What makes a designed minibinder better against an Erwiniaceae lipoprotein?

The target is a lipoprotein from Erwiniaceae, and its sequence, which may be one domain of the protein, is: MKKIMLLFLLILASCGSGDKLQFNLPGDANITLNSICINAKSGEILSYYLLSSSVNQYKKPLSMEDDIQKFYPNMCVFSRFEKNESYTLIYILDQKKYRVEFRVDHEGNIIKKFR
The binder is a 74-residue minibinder, and its starting sequence is: MERLVKEVAEMARRRYLAEGGSQSAKEVINDAADVLLERIEELGLDVEPSDLSDLYYQLRLRVKAFVAAAASSQ

Co-folded model of the target and the binder:
């Protein structure tokens, strides 16, 4: 009993790579150089988002709203996206956790990253 | 990393209670995130920078839980 429990805990600790990302569903958003607008179905509720970036090595959110209740189409995050930087938006839509990743190249082109 | 997030959150909880619960949850989360980043660097942990947002969320969950627990213990 105790040996089986200990082995199970060790397995959980070692399986932390891909499974420790809680925001793993592919997000759906329209991105411009000054906005990222989440696409959703009528009636879906945006309750949380966090936008982060290589601008500050992802150490602090560029923008975040917690405990909100926004309905489509009122789901845009406004920010100025800089050339040669990468961005990650995580968000909760109807209790599901989504992720959108993109970068802006040296010419200002937005390049979506797919996991 | 889950263990490190738990340790940092526990240190934040103890400080929050020791100081009488005067900080907002947002202030506590941001301070804890700074500590977590320091510990990652000190330990030389290989964390993909874009994954730090998930760690911030995990800290948020733990801080909100102990702030709520402190409020209900009155």
């Amino acid at each position: 009993m105790k040996k089986i429990m200990l082995l199970f805990l060790l397995i959980l600790a070692s399986c932390g790579s891909g499974d420790k990302l809680q925001f793993n569903l592919p997000g759906d958003a329209n991105i411009t150089l000054n906005s990222i607008c989440i696409n959703a179905k009528s009636g879906e509720i945006l309750s949380y988002y966090l936008l982060s970036s290589s601008v500050n090595q992802y150490k602090k959110p560029l923008s975040m709203e917690d405990d909100i209740q926004k309905f489509y189409p009122n789901m845009c995050v406004f920010s100025r996206f800089e050339k040669n930087e990468s961005y990650t938006l995580i968000y909760i839509l109807d209790q599901k956790k989504y992720r959108v990743e993109f970068r802006v190249d040296h010419e200002g082109n937005i390049i979506k990253k797919f996991r | 990393m889950e263990r490190l997030v738990k340790e940092v959150a526990e240190m934040a909880r103890r400080r929050y209670l020791a100081e009488g619960g005067s900080q907002s949850a947002k202030e506590v989360i941001n301070d804890a995130a700074d500590v977590l980043l320091e510990r990652i660097e000190e330990l030389g942990l290989d964390v993909e920078p874009s994954d730090l947002s998930d760690l911030y969320y995990q800290l948020r969950l733990r801080v909100k839980a102990f702030v709520a627990a402190a409020a209900s213990s009155q």
Everything said here about structures, contacts and the effects of swaps is computed by a structural model: likely, but not tested by experiment.

What happens when a candidate takes the starting design as the parent and makes one swap, D34E, on helix 2? The swap is predicted to be harmless, with no real change, so the parent stays as it is. In the parent, binder D34 forms a salt bridge with target K60. The longer E34 keeps the negative charge but has no steady contact with the target. Perhaps a single salt bridge at this spot adds little to the modelled binding.

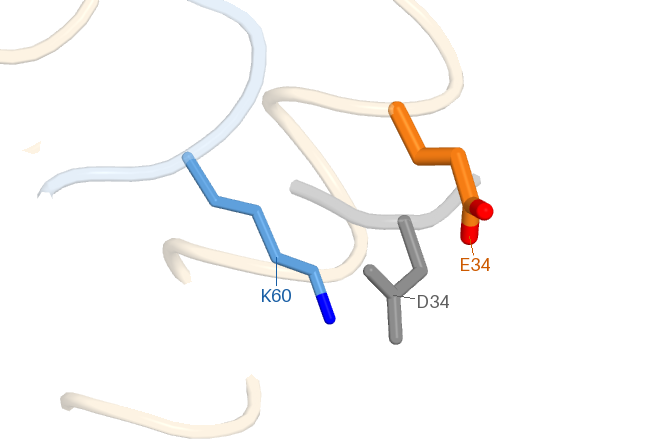
Binder swap D34E with target residue K60; the old side chain is gray, the new one orange and the target blue. In every panel, a dashed line is a polar contact in that particular model; the discussion ignores those that don't recur across predictions.

What does S53P do, near the start of helix 3? This candidate is predicted to be helpful, and P53 is carried forward in a new parent. Binder S53 touches only target I90, while P53 reaches L50, Y58 and I90. Proline's nonpolar ring probably suits these largely hydrophobic neighbors better than serine's small polar group. Elsewhere, binder K26 also comes to rest against target M64.

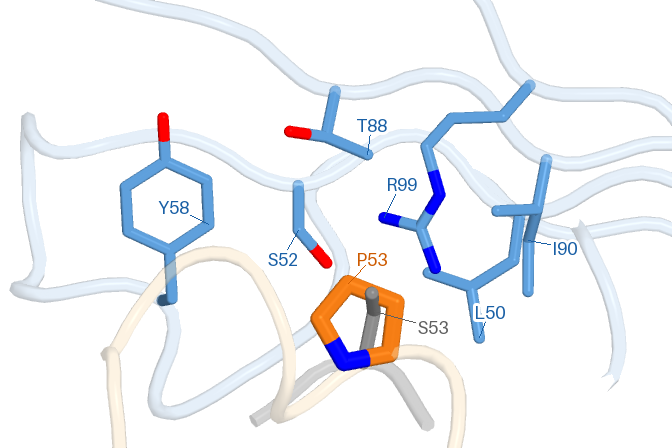
Binder swap S53P, shown with target residues L50, S52, Y58, T88, I90 and R99.

Can helix 3 take D54E and Y57S together? The pair is predicted to be harmful, and the parent is kept. Binder D54 touches target L21, hydrogen-bonds to the backbone of Q22 and F23, and forms a salt bridge with R99. E54 keeps the backbone bonds but loses the salt bridge. Y57 lies against target Q22, F23, Y48, I92 and K97, whereas S57 keeps only F23 and a hydrogen bond to Y48. Serine is probably too small to replace tyrosine's aromatic surface, though the trial cannot separate the two swaps.

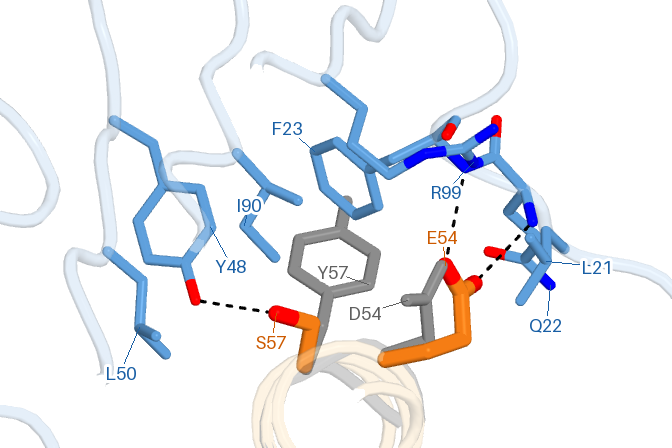
Binder swaps D54E and Y57S, with target residues L21, Q22, F23, Y48, L50, I90 and R99.

What if a candidate carries M1L and E2A at the start of the chain, plus L61F on helix 3? Together they are predicted to be harmless, leaving the ranking about level and the parent unchanged. Binder positions 1 and 2 have no steady target contact before or after. L61 only grazes target Q22, and F61 loses even that, while Y57 also lets go of Q22. Swaps this far from the target's surface would be expected to matter little.

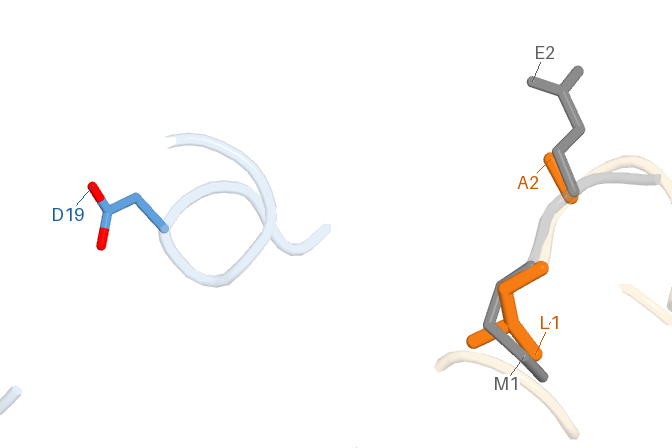
Binder swaps M1L and E2A, shown with target residue D19.

How does the parent respond to L37E on helix 2 with Y56L and K64R on helix 3? This trio is predicted to be strongly harmful, and none of it is kept. E37 still rests on target K59, as L37 does, and R64 keeps the salt bridges that K64 makes with target D66 and D67. The clearest change is at binder position 56: Y56 lies against target L50, P61 and M64, but L56 makes only slight contact with Y58, K59 and P61. Losing the aromatic ring may be part of the problem, although the three swaps came together.

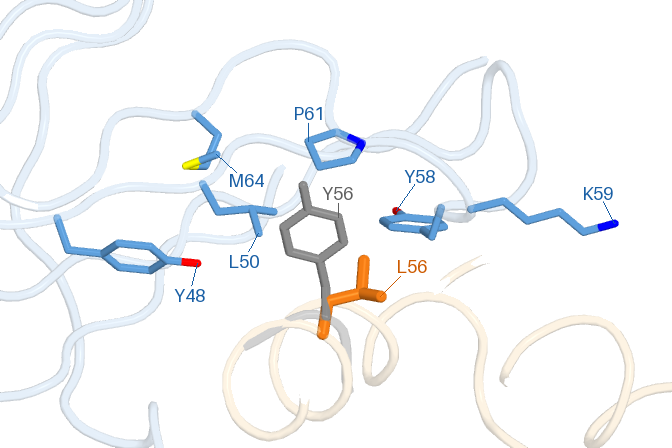
Binder swap Y56L, with target residues Y48, L50, Y58, K59, P61 and M64.

And D51E with Y56N, both on helix 3? The combination is predicted to be harmful, so the parent stands. Binder D51 touches target L21 and forms a salt bridge with R115; E51 keeps L21 but loses the salt bridge. N56 holds on to target L50 but gives up P61 and M64. Asparagine is smaller and more polar than tyrosine, which probably makes it a poorer partner for these nonpolar residues. How much of the drop belongs to each swap is unknown.

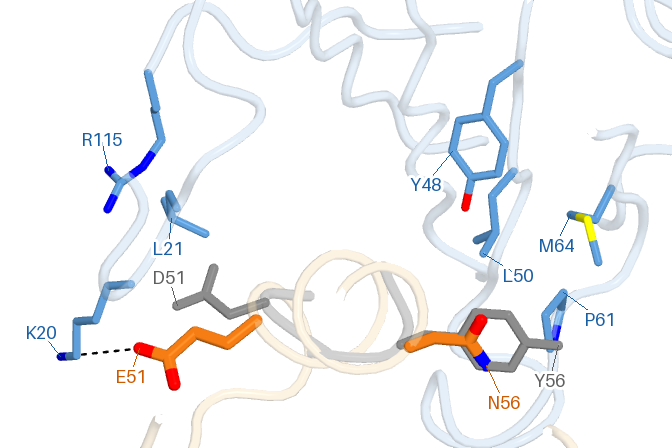
Binder swaps D51E and Y56N, with target residues K20, L21, Y48, L50, P61, M64 and R115.

What do N30S and L37V on helix 2 do alongside Y56F on helix 3? The set is predicted to be helpful, and all three swaps join S53P in the new parent. S30 sits as lightly against target K60 as N30 does, and V37 still covers K59. F56 now rests on target K59 instead of L50, P61 and M64, while binder E41 gains a salt bridge with K59. Binder K26 loses M64, and P53 loses Y58. These contacts do not clearly explain the gain, and no single swap can be credited with it.

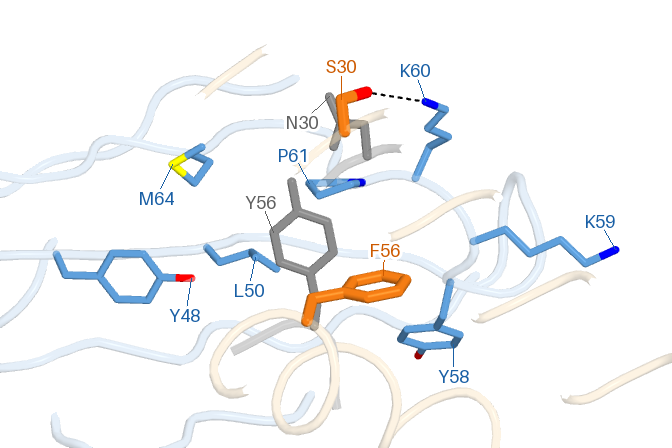
Binder swaps N30S and Y56F, with target residues Y48, L50, Y58, K59, K60, P61 and M64.

Would larger aromatics fit at P53Y and F56W? This candidate is predicted to be strongly harmful, and the parent does not change. On paper the contacts grow: Y53 touches target L50, S52, Y58, K60 and P61 and hydrogen-bonds to the backbone of Y58, K59 and K60, while W56 reaches L50 and M64. Yet the whole binder shifts, and the salt bridges from binder D34 to K60 and from E41 to K59 disappear. Bulk may be what forces the shift, but the two swaps cannot be told apart.

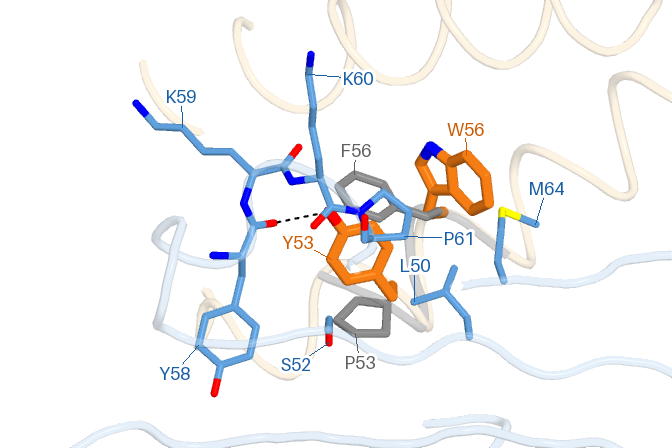
Binder swaps P53Y and F56W, with target residues L50, S52, Y58, K59, K60, P61 and M64.

Does reversing a charge with R62E on helix 3 matter? It is predicted to be harmless, ranking about level with the parent, which is retained. Neither R62 nor E62 has a steady contact with the target. The only noted difference is that binder Q58 now touches target Q22. A side chain away from the interface can probably change its charge at little cost.

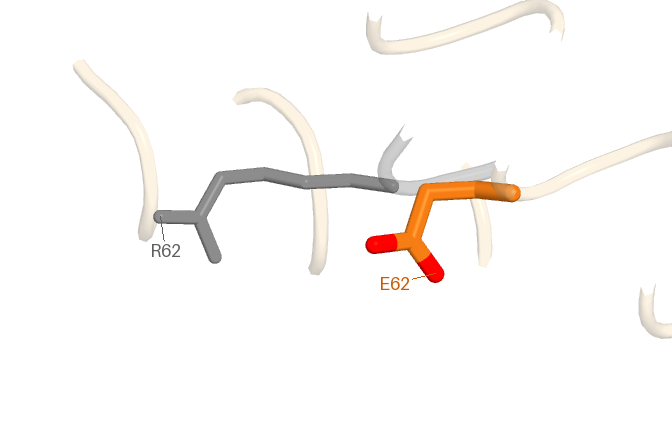
Binder swap R62E, with no target residue close enough to be drawn.

What follows from E41L on helix 2 and Y57H on helix 3? The pair is predicted to be strongly harmful, and the parent remains. Binder E41 has a salt bridge with target K59, while L41 lies against Y58 instead. Y57 covers target F23, Y48, I92 and K97, but H57 keeps only F23 and adds a hydrogen bond to Q22. The binder also shifts, and D51 loses its contacts with L21 and R99. Histidine's smaller, more polar ring may fill this pocket poorly, though E41L may share the blame.

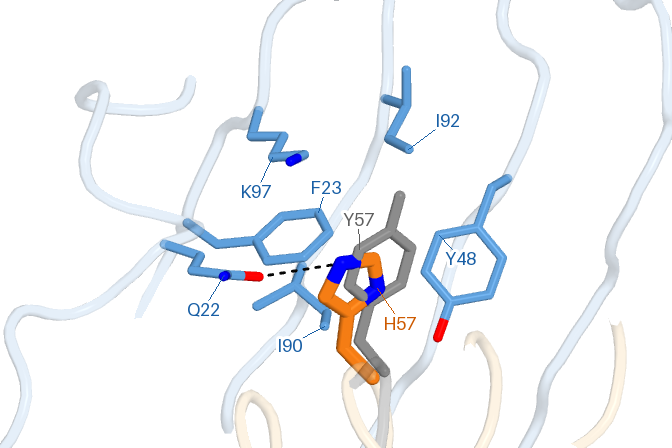
Binder swap Y57H, with target residues Q22, F23, Y48, I90, I92 and K97.

How does a candidate with R3E and E19Q on helix 1 and P53E on helix 3 compare? It is predicted to be strongly harmful, and the parent is unchanged. Binder positions 3 and 19 have no steady target contact before or after. P53 touches target L50 and I90; E53 trades them for S52 and T88, a hydrogen bond to S52 and a salt bridge with R99. Placing a charge where a nonpolar ring had been is a plausible cause, even with the new polar bonds, but the trial does not isolate it.

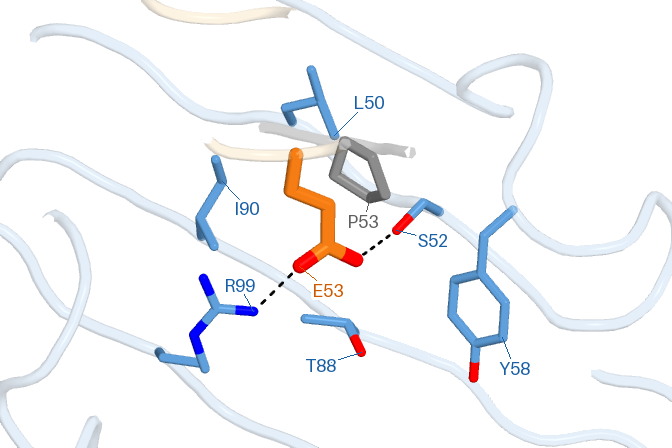
Binder swap P53E, with target residues L50, S52, Y58, T88, I90 and R99.

Does S73N, near the end of the chain, make a difference? It is predicted to be harmless, with the ranking essentially unmoved and the parent kept. Neither S73 nor N73 has a steady contact with the target. One small polar residue replaces another away from the interface, so little effect would be expected.

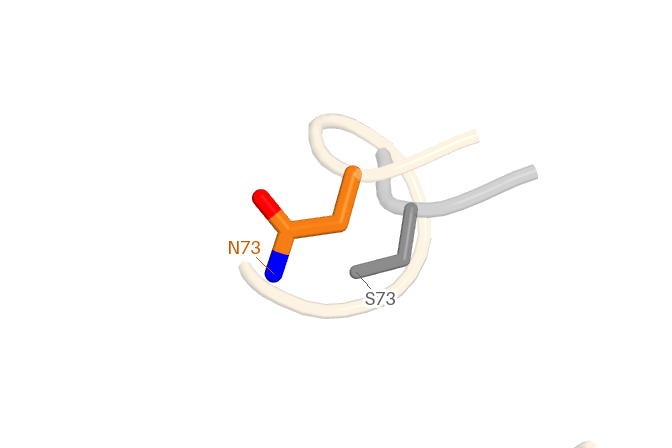
Binder swap S73N, with no target residue close enough to be drawn.

What happens when D34E on helix 2 is paired with L61N on helix 3? The pair is predicted to be helpful, and both swaps enter the new parent. E34 gives up D34's salt bridge with target K60, and a hydrogen bond now runs between its backbone and that of K59. Position 61 has no steady target contact with either residue. Elsewhere, binder K26 gains a salt bridge with target E65, I29 reaches M64 and A33 touches K60, while E41 loses its salt bridge with K59. D34E was neutral alone in an earlier parent, so the gain may depend on the pairing or on the changed background.

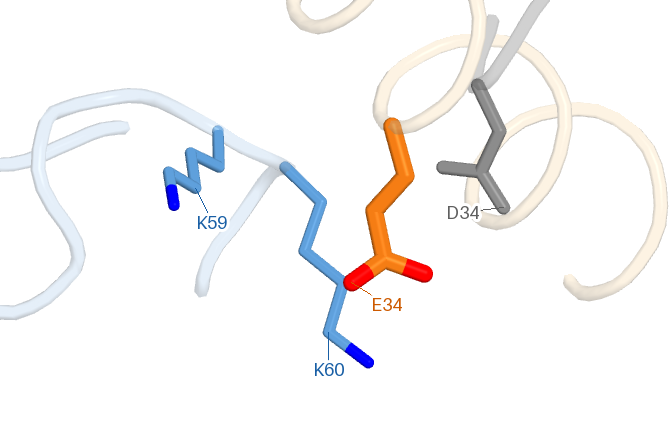
Binder swap D34E, with target residues K59 and K60.

Can the parent absorb A33V on helix 2 and D54N on helix 3? Together they are predicted to be strongly harmful, and neither is adopted. V33 loses A33's contact with target K60 and only brushes K59 and P61. N54 still hydrogen-bonds to the target's backbone, now at K20 and F23, but it loses the salt bridge with R99 and the contacts with L21 and F23 side chains. Asparagine offers neither aspartate's charge nor much nonpolar surface, which may contribute; A33V may as well.

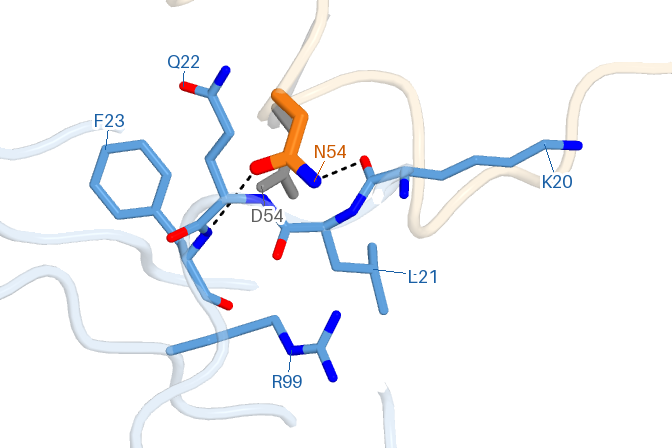
Binder swap D54N, with target residues K20, L21, Q22, F23 and R99.

What is the effect of P49N, at the start of helix 3? This single swap is predicted to be harmful, so P49 stays in the parent. Both P49 and N49 rest against target Y58. Around them, however, binder D51 loses L21 and its salt bridge with R115, and P53 loses L50. Polar asparagine is probably a less suitable neighbor for an aromatic ring than proline.

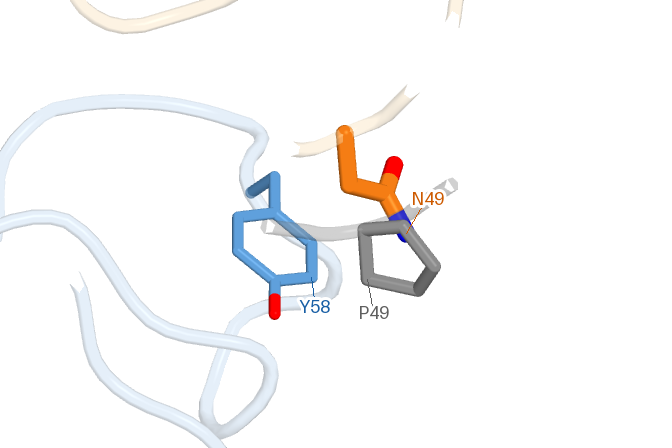
Binder swap P49N, with target residue Y58.

What does P53Q do on its own? It is predicted to be strongly harmful, and the parent holds. Q53 still touches target L50, T88 and I90, and it adds S52 as well as hydrogen bonds to S52, R99 and the backbone of T88. Meanwhile, binder A33 loses K60, and E34 loses its backbone bond with K59. Extra hydrogen bonds evidently do not rescue the prediction; a flexible polar side chain may simply suit this nonpolar patch less well than proline.

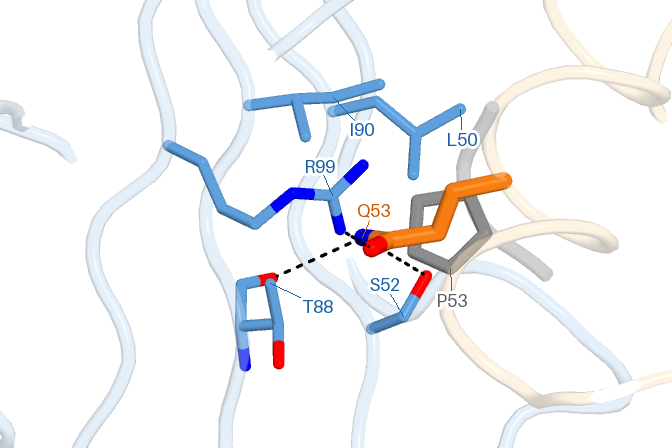
Binder swap P53Q, with target residues L50, S52, T88, I90 and R99.

How do S50E and P53S fare together on helix 3? The pair is predicted to be harmful, and the parent is not replaced. The backbone of binder residue 50 keeps its hydrogen bond to target R99. The side chain of E50 forms a salt bridge with R115 but also sits near E101, which carries the same charge. S53 keeps I90, loses L50 and T88, and hydrogen-bonds to S52. Repulsion at E101 and the lost nonpolar contact may both contribute, in unknown shares.

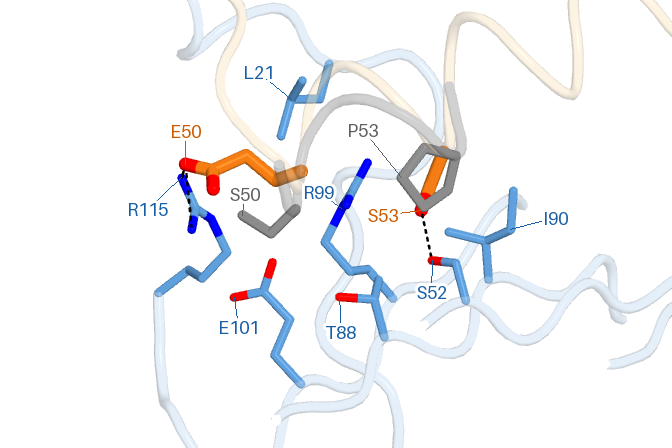
Binder swaps S50E and P53S, with target residues L21, S52, T88, I90, R99, E101 and R115.

What about S50N, D54A and Q58N, all on helix 3? This trio is predicted to be harmful, and the parent is retained. N50 keeps the backbone bond to target R99 but exchanges S50's hydrogen bond to R115 for contact with E101. A54 is left with only faint contact at Q22, I90 and R99, while N58 gains a hydrogen bond to Q22. Alanine's small side chain probably leaves much of D54's role unfilled, but the swaps are not separated.

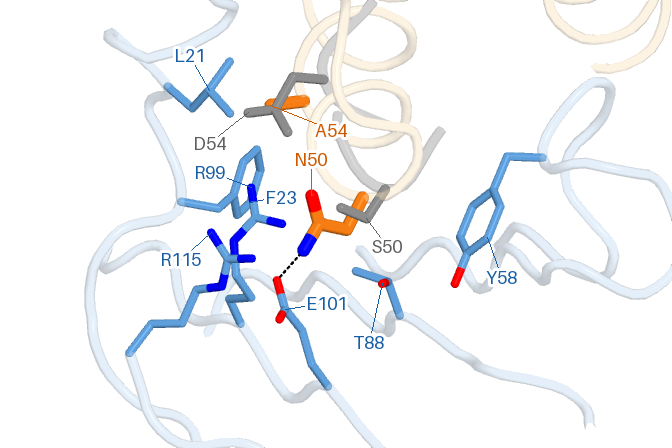
Binder swaps S50N and D54A, with target residues L21, F23, Y58, T88, R99, E101 and R115.

And D54P by itself? It is predicted to be harmless, ranking about the same as the parent, which keeps D54. P54 loses the hydrogen bonds to the backbone of target Q22 and F23 and the salt bridge with R99, yet it still touches L21 and F23 and adds I90. Nonpolar contact may compensate for the lost polar bonds. New salt bridges from binder D31 and E34 to target K60 may also help.

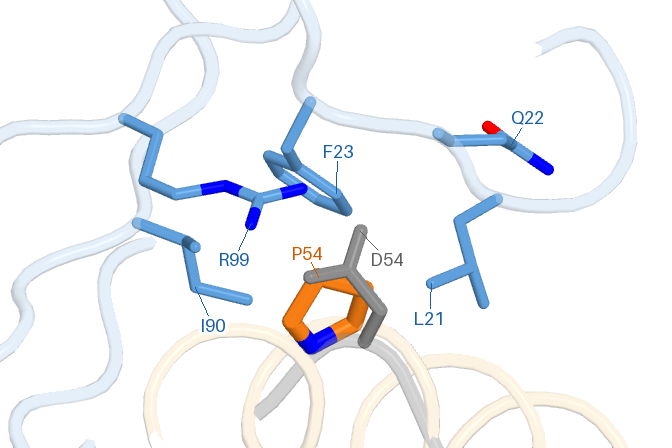
Binder swap D54P, with target residues L21, Q22, F23, I90 and R99.

Which design stands at the end? The best is the last parent, which carries N30S, D34E, L37V, S53P, Y56F and L61N and is predicted to be far better than the start: MERLVKEVAEMARRRYLAEGGSQSAKEVISDAAEVLVERIEELGLDVEPSDLPDLFYQLRNRVKAFVAAAASSQ

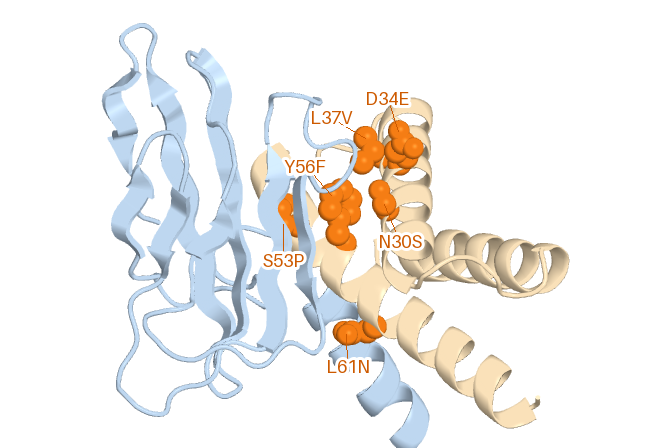
The whole final complex, with the target pale blue, the binder pale orange and the side chains that differ from the start shown as orange spheres.

So what does this target want from a binder? The predictions favor a helix 3 that presents nonpolar and aromatic side chains between acidic ones. Position 53 gives the clearest lesson: proline beats serine and glutamine in single swaps against L50 and I90, and hydrogen bonds gained there do not make up for its loss. Proline is also favored over asparagine at 49, beside Y58. Tyrosine at 57, against F23, Y48, I92 and K97, and phenylalanine or tyrosine at 56 look best, though every alternative there was tried in company. Position 54 accepts aspartate or proline; glutamate, asparagine and alanine appear only in losing combinations. Serine at 50 and aspartate at 51 sit well near R99 and R115, while a negative charge at 50 risks meeting E101. Basic R60 and K64 suit the acidic D66 and D67, although R60 was never varied. On helix 2, small or medium nonpolar residues at 33 and 37 lie along K59 and K60, and either acid is tolerated at 34. What the predictions advise against is polar or bulky replacements at 53, loss of the aromatic ring at 56 or 57, and counting contacts as proof of a better design.